Tuning a minibinder for a beta-hydroxyacyl-ACP dehydratase

The target is beta-hydroxyacyl-ACP dehydratase from Alistipes.

Target sequence: MKLLNDFFSIVHSEDTPDGCGYTLRLNADHAIFQAHFPGNPITPGVCIIQIVSELLELQTQQKPELRNIANVKFLNILSPQEHPEVQAEIRLAADENGNYKIKAALKSGDTLFAQLSIRYADDSES

Starting binder: NLEKEFEKVLLKPKKGEIAKEILKSLGKNASLEVEETSKKKKDGVERTFHVKLKVNGKERSLSARVEFKSKDPKLIEDEFAGFVVTLMLWLLQQ

The predicted pose of the binder on its target:
Amino acid sequence: MKLLNDFFSIVHSEDTPDGCGYTLRLNADHAIFQAHFPGNPITPGVCIIQIVSELLELQTQQKPELRNIANVKFLNILSPQEHPEVQAEIRLAADENGNYKIKAALKSGDTLFAQLSIRYADDSES
Amino acid sequence: NLEKEFEKVLLKPKKGEIAKEILKSLGKNASLEVEETSKKKKDGVERTFHVKLKVNGKERSLSARVEFKSKDPKLIEDEFAGFVVTLMLWLLQQ
């Protein structure tokens, strides 16, 4: 599944010492939001994880394999009606085995929508 | 087409039917096992998933620990049902 430039777009990005920060725009007219849910669009949790995975692909220029969702918390509902733009902070590190470890957060101002800790394998381990 | 199956998960209200279709498409030389445990939290539910796929004797697995904070139990269960199907698809895609 590819959400970038369909379900969401990148408005702005900037490098950080250990990753990248993004300003994302959600496409409130997307069929997913019409189906989930009519009159009450809510970003599905699986879409948030997919967004983070696609941002990792951009940052690494590779297609890392999802290995483990160590901990993901959906703390507040992210509606494109209330928050058409959202900030994603992505921190990337190699773990002790050379796999990627990501810590990410989606937020808007003081509202934290999601915190993610996910492990990926690089292309060379597949 | 796995990309189409992801879209079906997000667009369909009955995710159990999609899971059934996926299991049916795997054929006789493949099996898929899903194990779930749930823990009630103060303002939500935490669910741990373990998905194992065996194809021609080769085993692959994907695990997830997901917490969803909401006061709407129907929303929580719909999100977790979507997660089960999506973990199966992510594992198959890889």

Every structure and binding outcome here is a prediction, with no experimental measurement behind it.

In the first round, L10R+L11V+S61N likely disfavors complex formation. In the binder's first helix, L10 lies against target I32, P44 and C47, and L11 against target A31, I32 and A35. Arginine gives up P44 while reaching target M1 and Q50, and the shorter valine only grazes its patch. Position 61 hardly engages either way. Poorer coverage of a greasy surface may explain the loss.

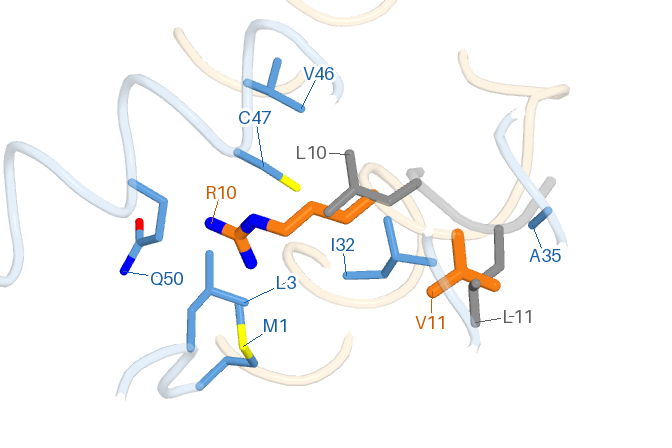
L10R+L11V near target I32, A35 and C47, with old side chains gray, new ones orange and target residues blue. Throughout, dashed lines are the polar contacts of just the one model drawn; the discussion ignores those that don't recur across predictions.

With V66H+L75D+F83E, the complex is likely far looser than with the incumbent, still the starting design. V66, in the binder's third strand, touches target F74. In its third helix, L75 meets target F37, I42 and I77, and F83 covers target G45, V46, I49 and F74. The variant has no reliable pose, plausibly because burying polar or charged groups here is costly.

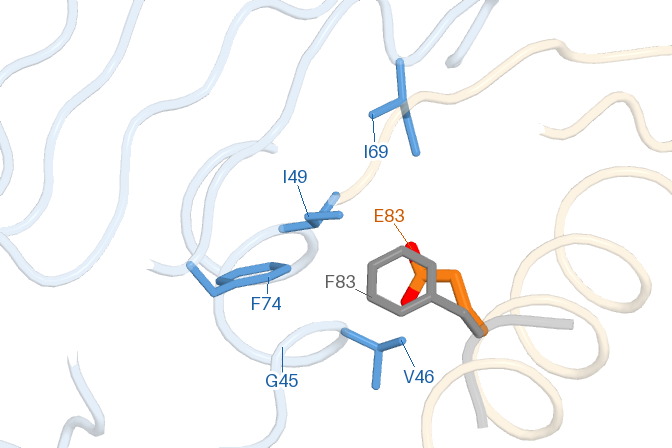
F83E laid onto the earlier pose, near target V46, I49 and F74.

Probably, L62V+V66K+E67M leaves the binder holding the target much less tightly. All lie in the third strand, which pairs with a target strand. The pose shifts: position 62 slides from target L66 and R67 to I69, and backbone hydrogen bonds vanish between binder 67 and target V72 and F74, and between binder R65 and target I69. Disrupted strand pairing is a reasonable explanation.

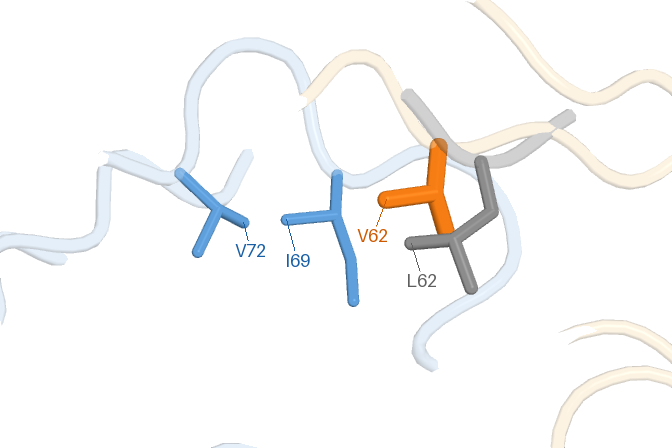
L62V near target I69 and V72, with the old binder laid onto the new pose.

S38T+G82L+T86V likely favors complex formation, and this variant becomes the incumbent. Position 38 is off the interface. In the third helix, leucine rests on target V46, which glycine scarcely reached, and valine keeps threonine's contact with V46 while trading a hydroxyl for a methyl. A more hydrophobic surround for V46, or a steadier helix without glycine, could account for the gain.

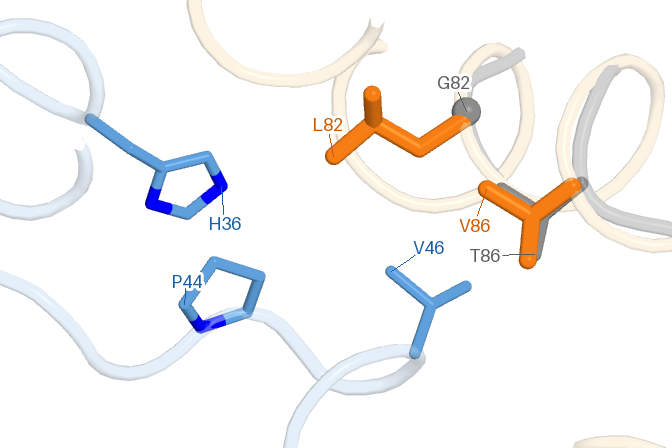
G82L+T86V near target H36, P44 and V46.

The complex bearing L62M+L87W+Q93D is likely looser than the new incumbent's. Methionine keeps the contacts with target L66 and R67, but tryptophan loses L87's faint touch on target I69, and binder W90 leaves target V46. D93 gains a salt bridge to target K63, apparently too little to compensate.

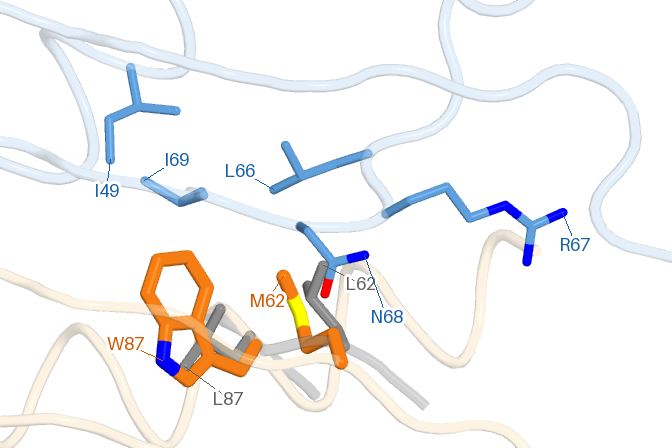
L62M+L87W near target L66, R67 and I69.

F6D+K69I+F83W probably weakens binding greatly. Binder F6 nestles among target K2, L3, V46, C47 and Q50, and aspartate holds none of these. I69 preserves the lysine's contacts. The bulkier W83 trades target G45 for I69, while binder L82 comes off target V46. Both an emptied site and crowding may contribute.

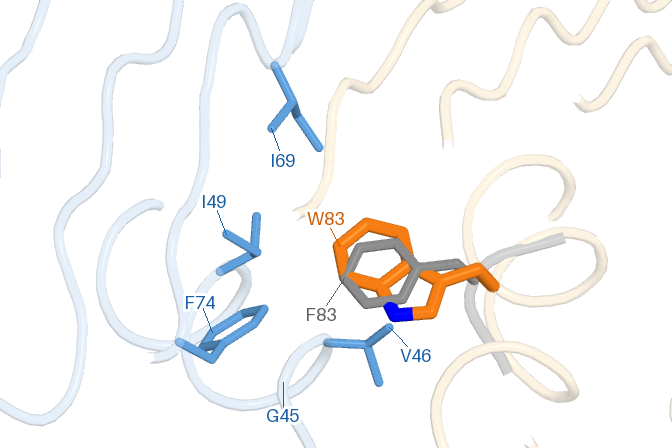
F83W near target G45, V46, I69 and F74.

L32I+D78S+E79Y likely disfavors complex formation strongly. Binder position 32 makes no lasting contact, and S78 still touches target F37. Tyrosine keeps E79's hydrogen bond to the target G45 backbone and adds packing, but forfeits the bond to target H36. Binder L75 also loses target F37 and I42, suggesting that the ring displaces this end of the helix.

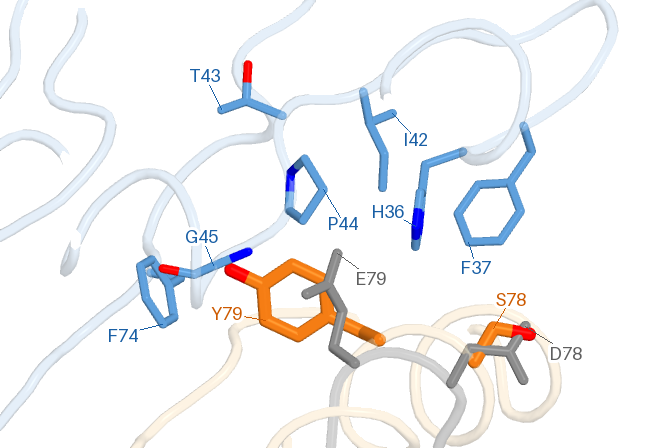
E79Y+D78S near target H36, F37 and G45.

With E67V+L75V, the complex is likely looser. V67 retains the backbone pairing and the contact with target K73, though it cannot complement that lysine's charge. V75 reaches only target I42, leaving F37 and I77, so valine may simply be too short.

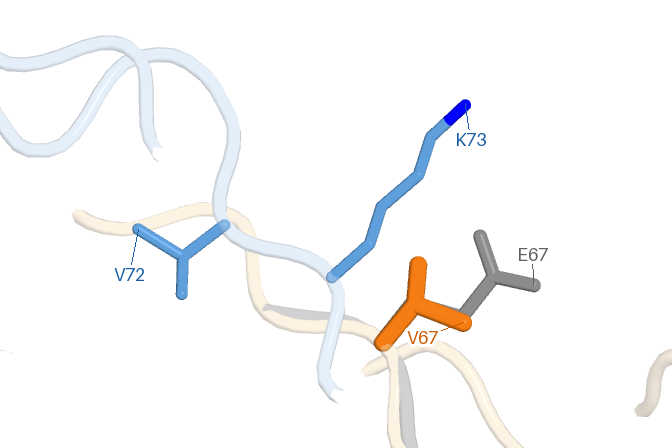
E67V beside target V72 and K73.

Probably, F6S+S63E+Q94P leaves binding far weaker. Serine abandons the phenylalanine's site and merely brushes target M1. E63 maintains the backbone pairing with target I69. At the binder's tip, proline loses Q94's packing on target E65 and L66 and its hydrogen bond to the L66 backbone. Binder W90 also loses target V46 and Q50, so several anchors appear to loosen together.

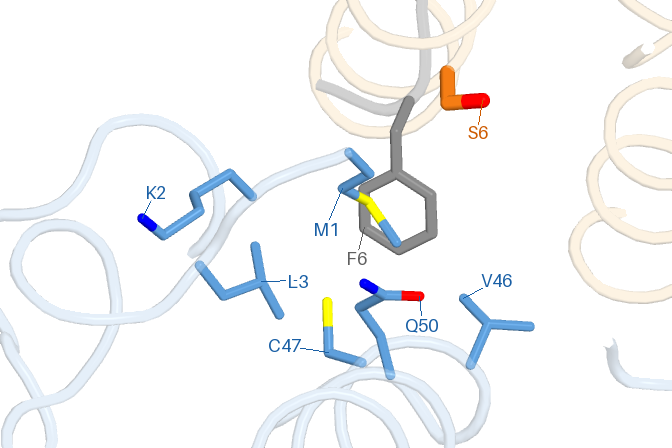
F6S near target M1, L3, C47 and Q50.

F68I+D78N+V85A likely leaves complex formation essentially unaffected, and the incumbent stays. Isoleucine retreats to the margin of target F74, asparagine touches target F37 as aspartate did, and position 85 has no stable target contact. The charge at 78 seems dispensable.

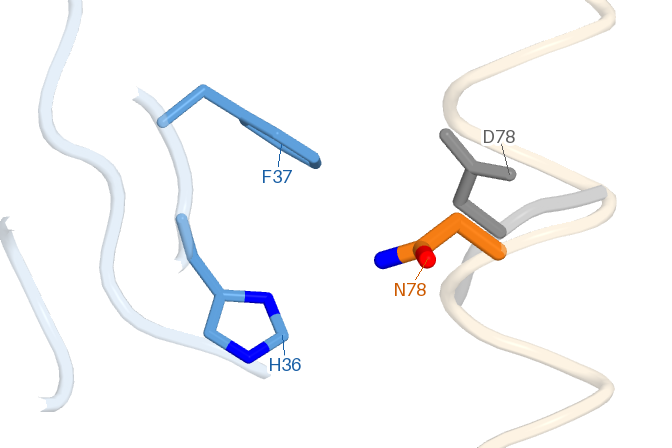
D78N beside target H36 and F37.

The complex with V66I+V86K+Q93W is likely much looser. I66 adds target V72 to its F74 contact, and W93 settles on target K2. K86 still touches target V46 but brings a charge to a hydrophobic spot. That mismatch may outweigh the added packing, especially as binder F6 and L10 lose contacts too.

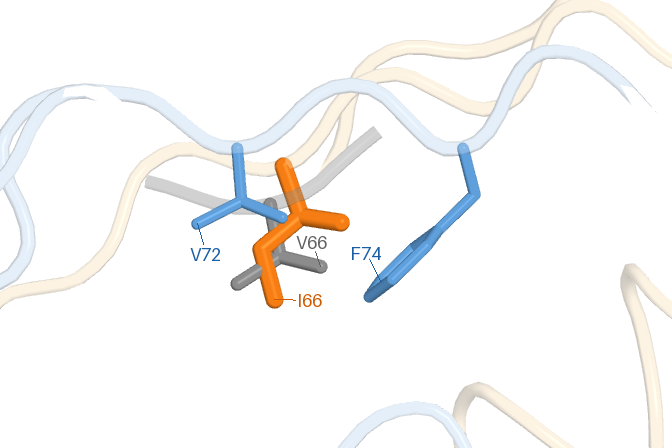
V66I against target V72 and F74.

L62Y+K69W probably leaves the binder less tightly bound. Y62 still lies on target L66 and R67, and W69 keeps both the backbone pairing with target F74 and the packing on target L75. Binder F6 exchanges target L3 for M1, but the contacts offer no clear explanation.

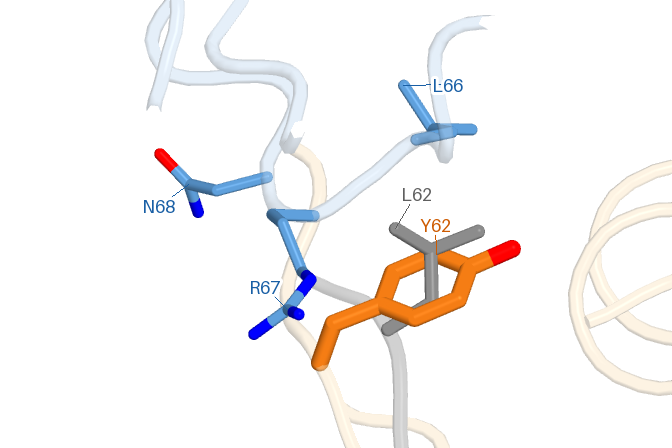
L62Y beside target L66, R67 and N68.

L10W+A64Q+Q94Y likely disfavors complex formation by a wide margin. Tryptophan extends to target V46 and C47, yet neighboring binder F6 loses target L3 and Q50, and binder L11 loses target I32, hinting at crowding. Q64 puts a polar group against target I69, where alanine sat. Y94 swaps the hydrogen bond to the target L66 backbone for one to R67.

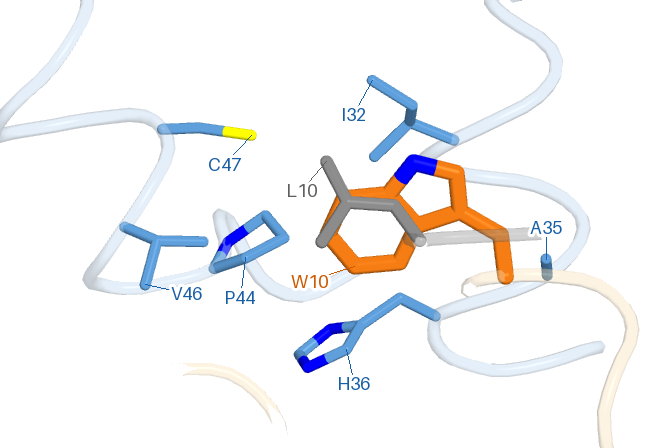
L10W near target I32, P44, V46 and C47.

With F68I+P73K, the complex is likely no different from the incumbent's, which is retained. Isoleucine again only skims target F74, and position 73, in the third helix, stays clear of the target. The ring at 68 looks optional.

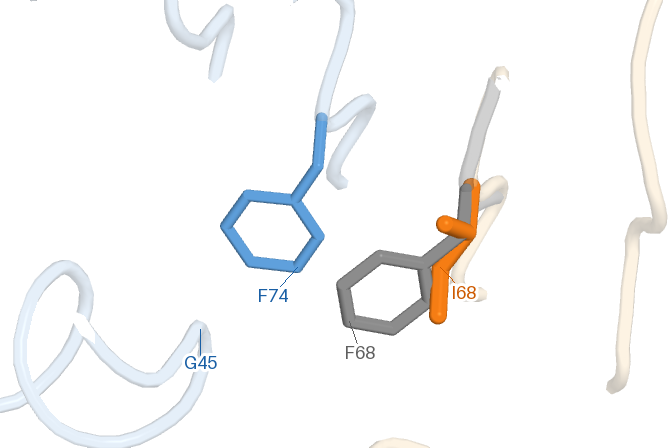
F68I near target G45 and F74.

Probably, L10T+F68Y+F83I loosens binding. Threonine keeps target I32 but loses P44, and Y68 still meets target F74. I83 retains only target V46, giving up G45, I49 and F74. Smaller side chains at 10 and 83 plausibly leave hydrophobic surface uncovered.

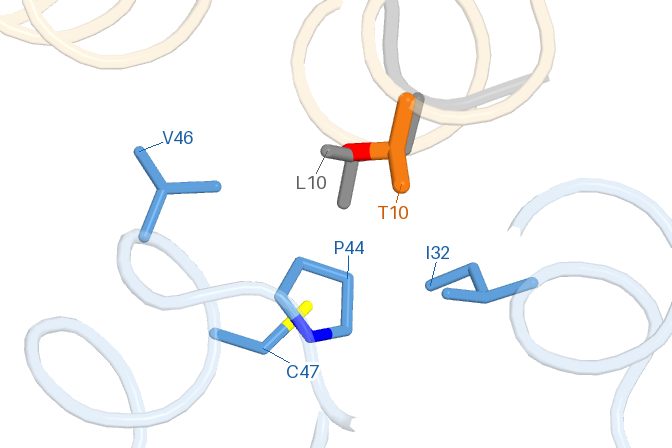
L10T near target I32 and P44.

I18A+V85A likely favors complex formation, and both replacements enter the incumbent. Neither position, in the second and third helices respectively, has a steady target contact, and binder L82 actually loses target V46. The contacts do not explain the gain, which might come from the binder's internal packing. V85A appeared earlier in a neutral combination, but neither replacement is tested alone.

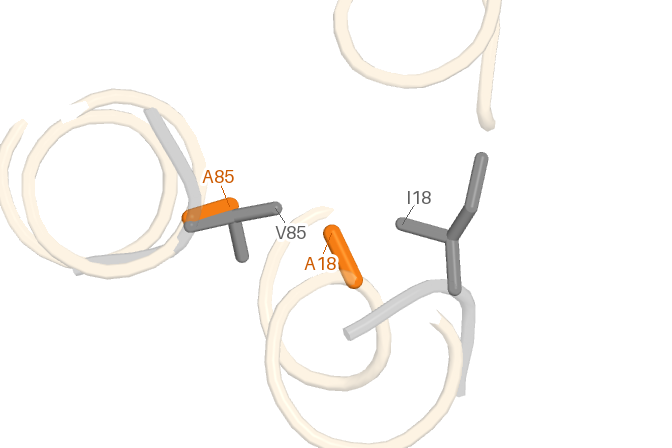
I18A+V85A, with no target residue close enough to draw.

The complex bearing E3D+K69D is likely about as tight as the incumbent's, so neither replacement is kept. In the first helix, D3 loses target K2 but hydrogen-bonds to the target M1 backbone. D69 preserves the contacts with target F74 and L75 despite the charge reversal, as fits a position working mainly through its backbone.

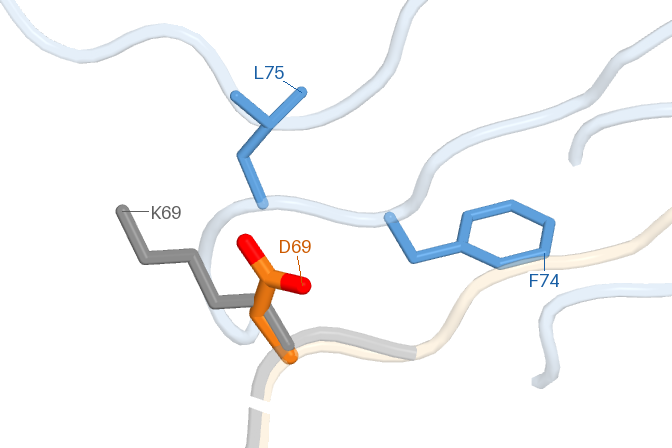
K69D beside target F74 and L75.

The best design overall carries I18A+S38T+G82L+V85A+T86V. It has a confidently modelled interface and is predicted to bind far better than the start.

Final binder: NLEKEFEKVLLKPKKGEAAKEILKSLGKNASLEVEETTKKKKDGVERTFHVKLKVNGKERSLSARVEFKSKDPKLIEDEFALFVAVLMLWLLQQ

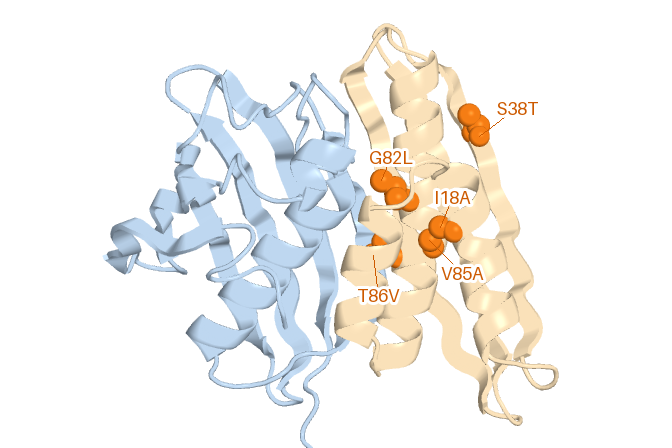
The final complex, with the target pale blue, the binder pale orange and side chains that differ from the start as orange spheres.

For this target, the predictions favor a paired strand flanked by well-fitted hydrophobic side chains, although the grouped replacements make individual preferences inferences. Binder positions 63, 65, 67 and 69 should keep their backbone bonds to target I69, V72 and F74, with L62, A64 and V66 packing alongside. In the first helix, the favored residues are aromatic F6 by target L3, C47 and Q50, and leucines at 10 and 11 over target I32.

In the third helix, the predictions favor L75 reaching target F37, I42 and I77, and F83, V86 and W90 around target V46. Polar partners belong where E79 meets target H36 and Q94 meets the target L66 backbone. Positions 68, 69 and 78 tolerate some variation. The things to avoid are charges on the hydrophobic patches, shrinking the anchors at 6, 10, 75 and 83, and oversized rings at 10, 79 or 83, whose new contacts come with losses nearby.